User: The target is large ribosomal subunit protein uL24 from Buchnera aphidicola subsp. Baizongia pistaciae: MAAKIKKNDQVIVLIGKDKGKIGIVRKVIAKSKVIVEGVNIVKKHTKPSPSQNKKGGIVEQESSINISNIAILNPTTKKSDRIGFRVKNGKKVRFFKSNNTICN

The starting minibinder is: SPNEIPITEEQFERLVAELKRRYPEMGDPEEIEGSVMVDVLPFEDGYLFLQFYRLPDGELRVRVLASSLDVRDKYREEFERIRRAVREILQ

Modelled complex:
Amino acid sequence: MAAKIKKNDQVIVLIGKDKGKIGIVRKVIAKSKVIVEGVNIVKKHTKPSPSQNKKGGIVEQESSINISNIAILNPTTKKSDRIGFRVKNGKKVRFFKSNNTICN
Amino acid sequence: SPNEIPITEEQFERLVAELKRRYPEMGDPEEIEGSVMVDVLPFEDGYLFLQFYRLPDGELRVRVLASSLDVRDKYREEFERIRRAVREILQ
Repeated sequence: MAAKIKKNDQVIVLIGKDKGKIGIVRKVIAKSKVIVEGVNIVKKHTKPSPSQNKKGGIVEQESSINISNIAILNPTTKKSDRIGFRVKNGKKVRFFKSNNTICN
Repeated sequence: SPNEIPITEEQFERLVAELKRRYPEMGDPEEIEGSVMVDVLPFEDGYLFLQFYRLPDGELRVRVLASSLDVRDKYREEFERIRRAVREILQ
């Protein structure tokens, strides 16, 4: 099956601690995981680096979430939507199911 | 998170009103899946917007977002200008 969610898609989180957050898909990871900007932020301890004038400390970074926890946002209707596939000019394209518009 | 700014509903109303003076083509707030979205700068290939939303603990947040990574990169100066304006207005 062609992947429904791609890098650069605008999505909304449907469940969990980040429910309601909107973000851009930064990366799609095999086995149905994604990294979404601003979503599933975790804290990571960084090591000090005197040569780079860094004291170390806690940084925040996105961790992966399951694709089933997100839905694509339709930019026209401003609502969560689903992606379908159809052939246009001999090529398979994604479209938004709610209003049948092309999804880039 | 430096991209998530604490806010109240009253502050959000003020933020939208103040930004609309700087960005006259700014859209109206629209509800989406339990949050509020406001387009600040529309472009032919996307938009820059605010999201106002509630955390699980009930606290409210606002963020500045782009409709895609390509839009954020292409309109980086505008994106950062909006972020600065939001921080200034909410001080």

Where do they meet?

Reply: The binder's strands cover a patch around target I22, bordered by K21, Q10 and K78. Its second helix reaches target N8, I24 and E37. The structures and all effects on binding are computed predictions, not measurements. Each candidate is made from, and compared with, the working design, meaning the best so far.

User: What does D to T at position 70 do?

Reply: Binder D70, in the second helix, hydrogen bonds to target N8 through both backbone and side chain. Predicted binding is essentially unchanged, so the working design stays. The placement of T70 is too uncertain to interpret.

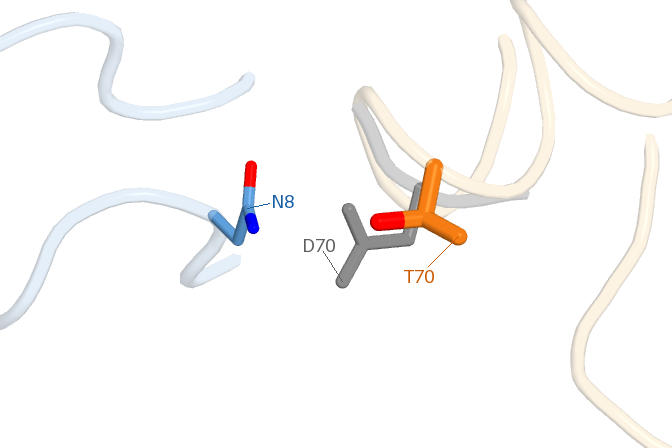
D to T at position 70 near target N8, with the old side chain gray, the new one orange and target residues blue. The close-ups each come from a single predicted structure, whose polar contacts are dashed; only those that persist from model to model count as bonds in the text.

User: And Q to N at position 51 with L to A at position 65?

Reply: Binder Q51, in the third strand, hydrogen bonds to the backbone of target G20 and I22, while L65, in the fourth, rests against target I22. The pair is predicted to boost binding and enters the working design. N51 keeps those bonds, A65 only grazes I22, and binder S35 gains a hydrogen bond to the target G20 backbone. The shorter amide may draw the sheet closer, but neither substitution is isolated.

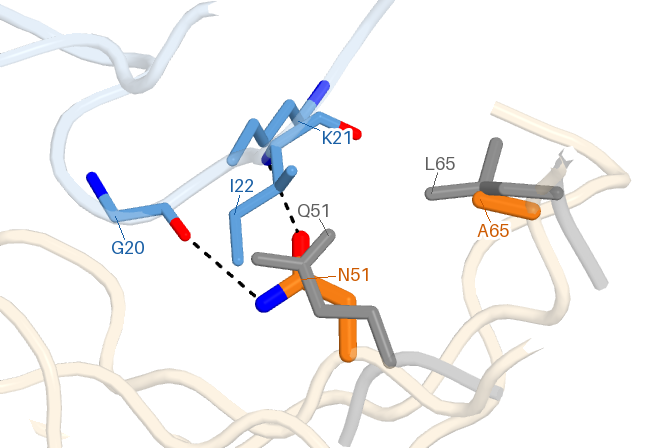
Q to N at position 51 and L to A at position 65, with target G20, K21 and I22.

User: How about S to D at position 1 and E to R at position 33?

Reply: Both lie in binder loops. S1 brushes target I41 and E60; E33 contacts target I12 and L14 and hydrogen bonds to S80. This candidate is predicted to diminish binding slightly and is dropped. D1 gains a backbone hydrogen bond to target E60 but brings like charges together, and R33 loses target L14. Either could account for the cost.

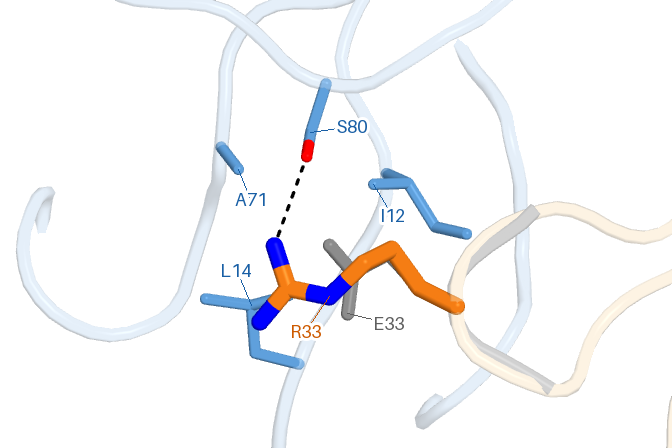
E to R at position 33, with target I12, L14 and S80.

User: What about M to E at position 37 plus L to W at position 69?

Reply: Binder M37, in the second strand, lies against target I22, L73 and K78; L69, in the second helix, meets target I24 and R26. Together the substitutions are predicted to diminish binding sharply and are discarded. Neither new residue can be placed reliably. A charge on a nonpolar patch or an oversized ring could be responsible.

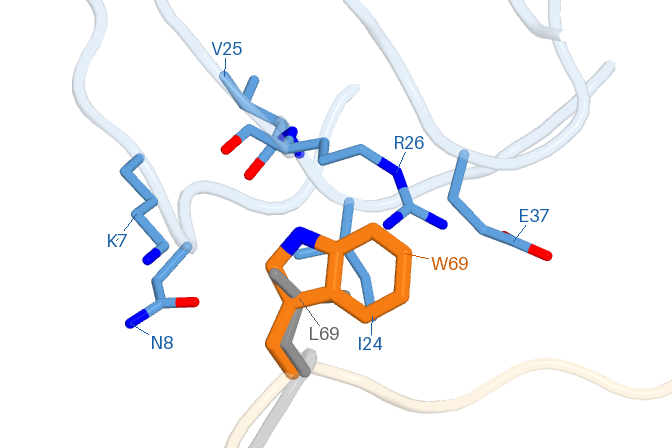
L to W at position 69, with target I24, R26 and E37.

User: And D to E at position 39 with Y to W at position 47?

Reply: On the binder's sheet, D39 forms a salt bridge with target K78, and Y47 touches that lysine and hydrogen bonds to target Q10. Predicted binding diminishes a little, so neither is kept. E39 preserves the bridge; W47 contacts target P75 and K78 but loses the Q10 bond, suggesting that the tyrosine hydroxyl is useful.

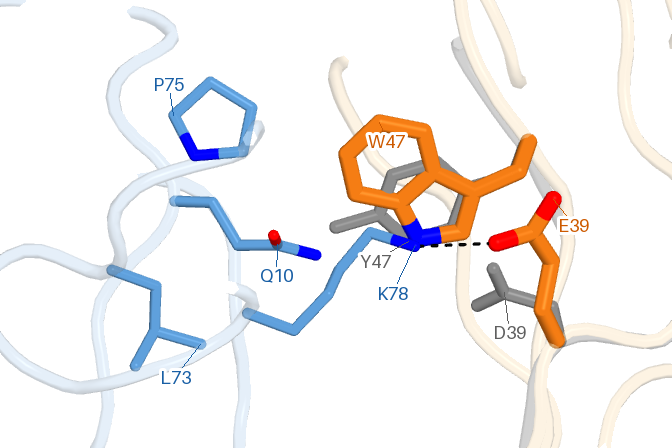
Y to W at position 47 and D to E at position 39, with target Q10, P75 and K78.

User: What follows from E to Y at position 4 and Y to L at position 47?

Reply: Binder E4, in the opening loop, pairs with target K21 near the like-charged D18, while Y47 bonds to target Q10. This candidate is predicted to diminish binding greatly and is set aside. Its geometry is uncertain, but the new side chains can supply neither that salt bridge nor that hydrogen bond, a plausible cause.

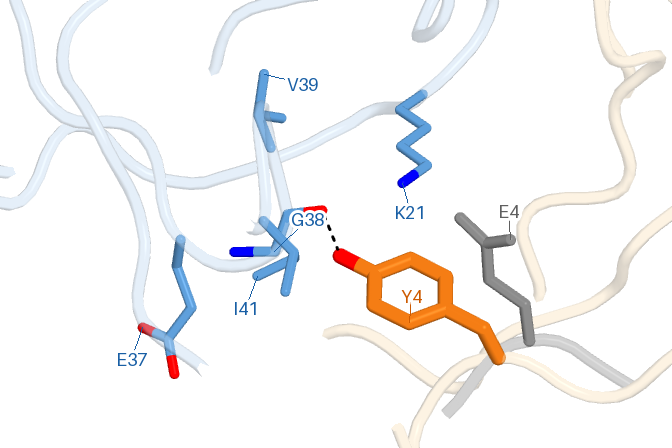
E to Y at position 4, with target K21, E37 and G38.

User: How do M to H at position 37 and R to Y at position 72 fare?

Reply: Binder M37 covers target I22, L73 and K78, and R72, in the second helix, bridges to target E37. The pair is predicted to diminish binding and is left out. No dependable arrangement emerges. Histidine may suit the nonpolar patch poorly, and tyrosine lacks the charge for the bridge.

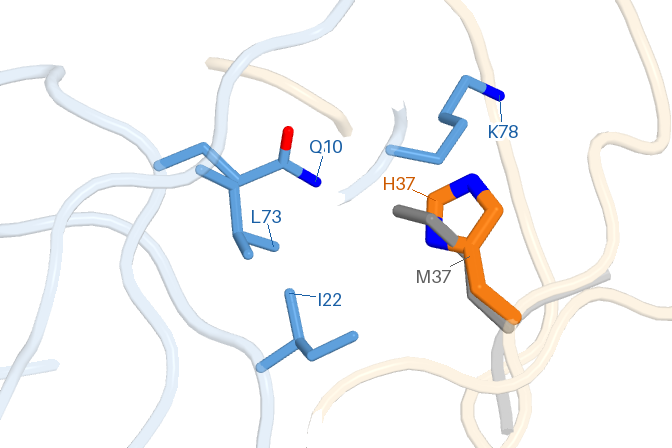
M to H at position 37, with target I22, L73 and K78.

User: And E to V at position 30 with L to F at position 69?

Reply: Binder E30, in the first strand, has no lasting target contact; L69 touches target I24 and R26. These substitutions are predicted to boost binding greatly, and both join the working design. V30 skims target K78, while F69 keeps leucine's partners and adds target E37, which also gains a salt bridge from binder R63. The phenyl ring may cover this surface more fully, though V30 could contribute.

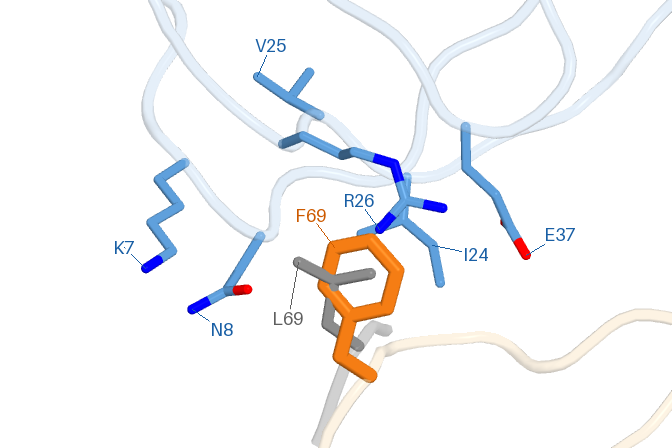
L to F at position 69, with target I24, R26 and E37.

User: What about E to R at position 33 with P to R at position 56?

Reply: Binder E33 meets target I12, L14 and S80, and P56, in another loop, touches target K17. Binding is predicted to diminish, so the working design stands. Both arginines retain those partners, but the bridge from binder E4 to target K21 disappears, as does binder M37's contact with target L73. Added positive charge may sit poorly against this lysine-rich target.

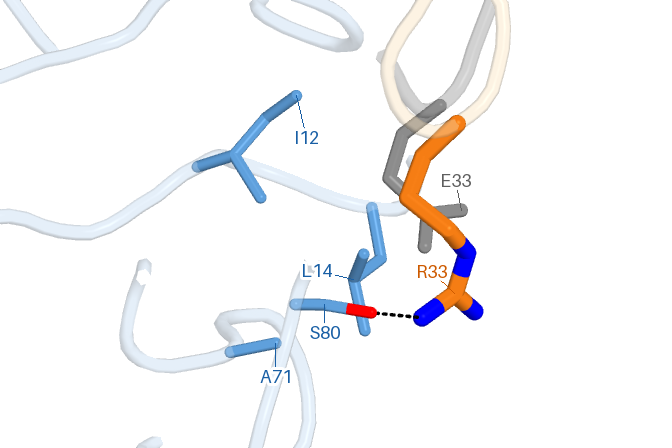
E to R at position 33, with target I12, L14 and S80.

User: What does A to L at position 65 do?

Reply: Binder A65 now makes no consistent target contact. Restoring leucine is predicted to boost binding, and it is carried forward. L65 reaches target I22 again, probably filling space that alanine leaves empty, and binder F49 regains target Q10. This suggests that N51 drives the earlier paired gain, although the background differs.

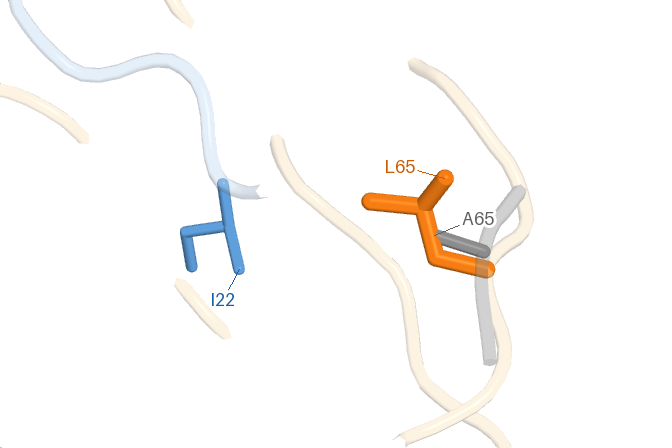
A to L at position 65, with target I22.

User: And Y to E at position 53?

Reply: Binder Y53, in the third strand, lies along target K21. Glutamate is predicted to diminish binding, so tyrosine stays. E53 still touches K21 but forms no salt bridge; binder N51 loses its bond to target G20, and binder P56 loses target K17. The ring may help seat this edge of the sheet.

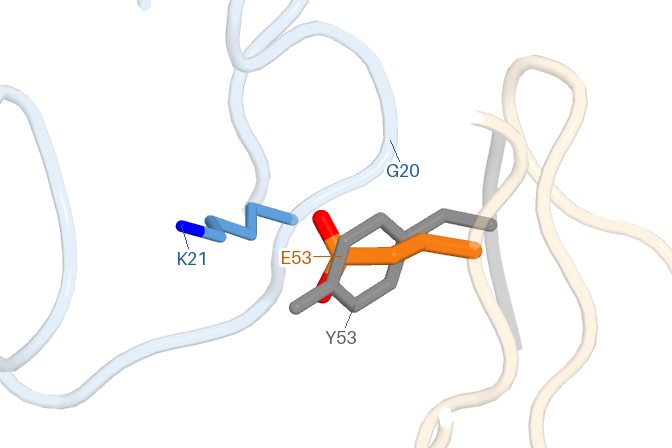
Y to E at position 53, with target G20 and K21.

User: How about L to A at position 41 with P to R at position 56?

Reply: Binder L41, in the second strand, has no regular target partner, while P56 touches target K17. Predicted binding holds level, and neither is adopted. A41 also lacks a partner and R56 keeps K17, which may explain the tolerance.

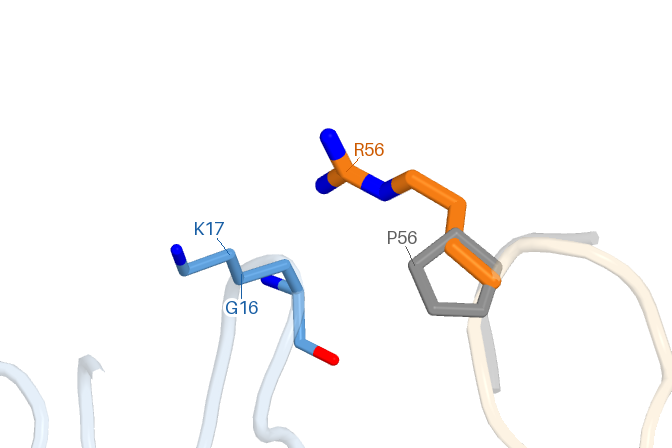
P to R at position 56, with target G16 and K17.

User: And E to I at position 33 with S to N at position 67?

Reply: Binder E33 contacts target I12 and L14 and bonds to S80; loop residue S67 grazes target Q10 and I24. No real change in binding is predicted, so both are passed over. I33 trades the hydrogen bond for contact with target K19 and G20, perhaps an even exchange, and N67 remains peripheral.

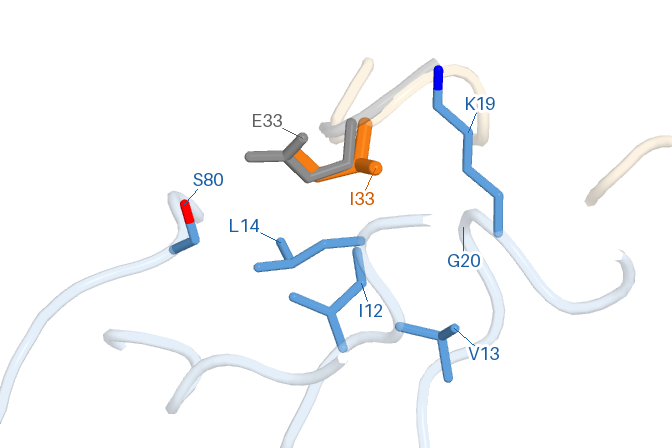
E to I at position 33, with target I12, L14, K19 and G20.

User: What about E to Y at position 33?

Reply: Binder E33 again starts against target I12, L14 and S80. Tyrosine leaves predicted binding about the same and is not retained. It keeps those partners and adds target K19, while binder R63 loses its bond to target I22. The glutamate's charge appears dispensable.

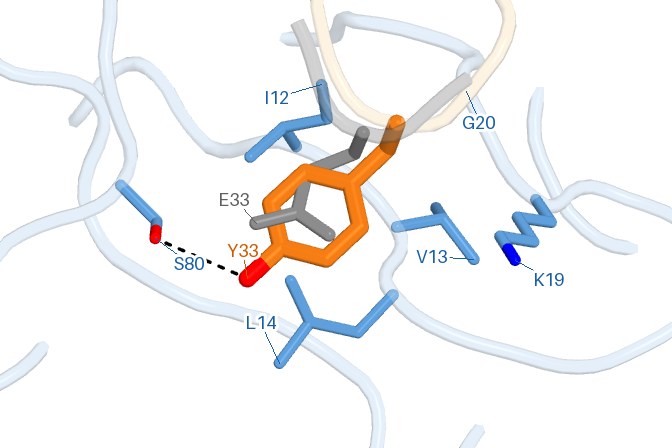
E to Y at position 33, with target I12, L14, K19 and S80.

User: And P to R at position 56 with A to E at position 85?

Reply: Binder P56 touches target K17; A85, in the third helix, has no stable target contact. The predicted effect is neutral, leaving the working design in place. R56 keeps K17 and E85 gains nothing. Since R56 is tolerated again, R33 is the likelier culprit in their earlier pairing.

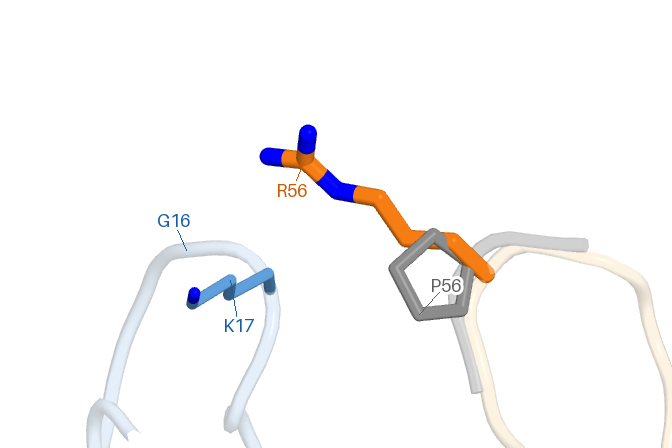
P to R at position 56, with target G16 and K17.

User: What do E to Q at position 4 and D to Q at position 39 do?

Reply: Binder E4 and D39 form salt bridges with target K21 and K78, respectively. Predicted binding scarcely moves, and the acids stay. Q4 only brushes K21, whereas Q39 lies against K78 and hydrogen bonds to it. Neither bridge seems essential when a similar polar side chain takes over.

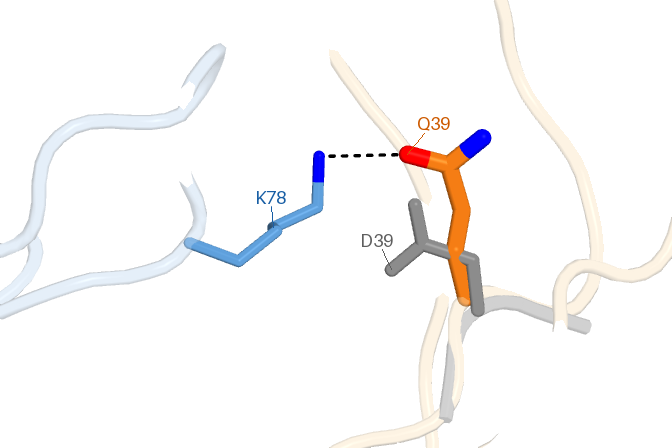
D to Q at position 39, with target K78.

User: How does M to V at position 37 fare?

Reply: Binder M37 spans target I22, L73 and K78. Valine is predicted to diminish binding and is rejected. It reaches only I22, so the position probably needs length as well as nonpolar character.

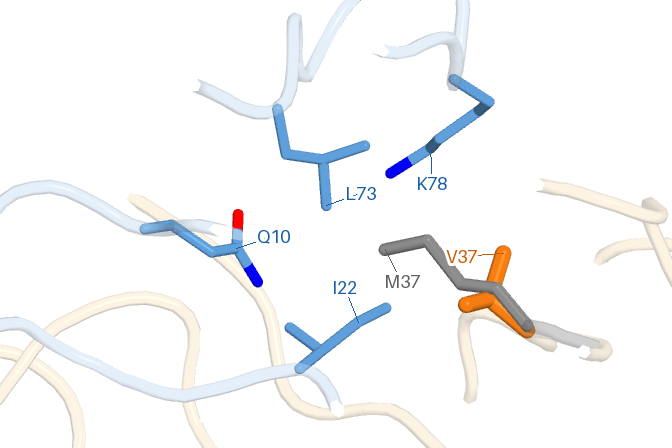
M to V at position 37, with target I22, L73 and K78.

User: And S to Y at position 1 with R to N at position 72?

Reply: Binder S1 lightly touches target E60, and R72 pairs with target E37. This candidate is predicted to diminish binding and is dropped. Y1 gains target G38, I41 and E62, but N72 loses touch with the target. Losing R72's bridge may outweigh the additions, even though binder R63 switches from target I22 to E37.

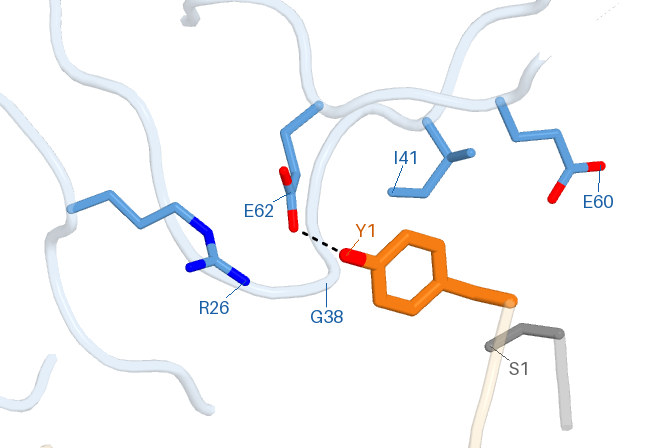
S to Y at position 1, with target G38, I41 and E62.

User: What about R to S at position 63?

Reply: Binder R63, in the fourth strand, hydrogen bonds to the target I22 backbone. Binding is predicted to stay much the same, so arginine remains. S63 makes no persistent contact, while binder F69 picks up target V25. The lost bond may be minor or compensated.

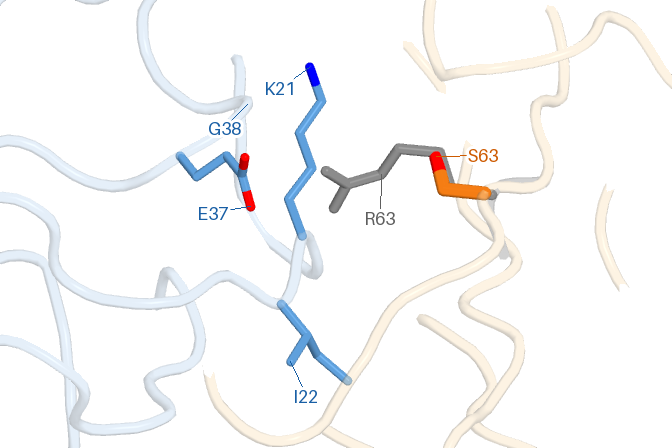
R to S at position 63, with target I22 and E37.

User: Which design is best overall, and what does this target want?

Reply: The best is the working design: SPNEIPITEEQFERLVAELKRRYPEMGDPVEIEGSVMVDVLPFEDGYLFLNFYRLPDGELRVRVLASSFDVRDKYREEFERIRRAVREILQ

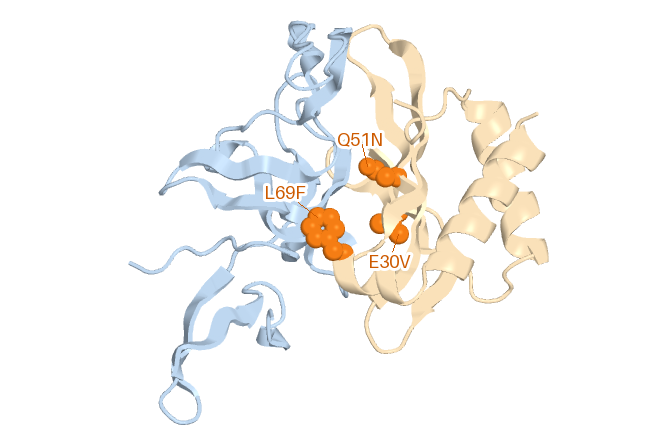
The final complex, with the target pale blue, the binder pale orange and side chains that differ from the start as orange spheres.

It carries E to V at position 30, Q to N at position 51 and L to F at position 69. Together they are predicted to boost binding greatly over the start, with a confidently modelled interface.

The predictions favor nonpolar side chains long enough to cover target I22 and its surroundings, namely methionine at binder position 37 and leucine at 65, alongside F49. They also favor a ring at 53 against target K21. Paired substitutions give less direct support for a short amide at 51 bonding to the target backbone, phenylalanine at 69 over target I24 and R26, tyrosine at 47 for target Q10, and arginine at 72 for target E37.

Binder positions 56, 63 and 70 tolerate the replacements tried, 4 and 39 accept glutamine, and 33 accepts isoleucine or tyrosine. The predictions argue against shortening 37 or 65 and against glutamate at 53. With less certainty, they also disfavor polar residues at 37, arginine at 33, tryptophan at 69, and tyrosine at 4 combined with leucine at 47.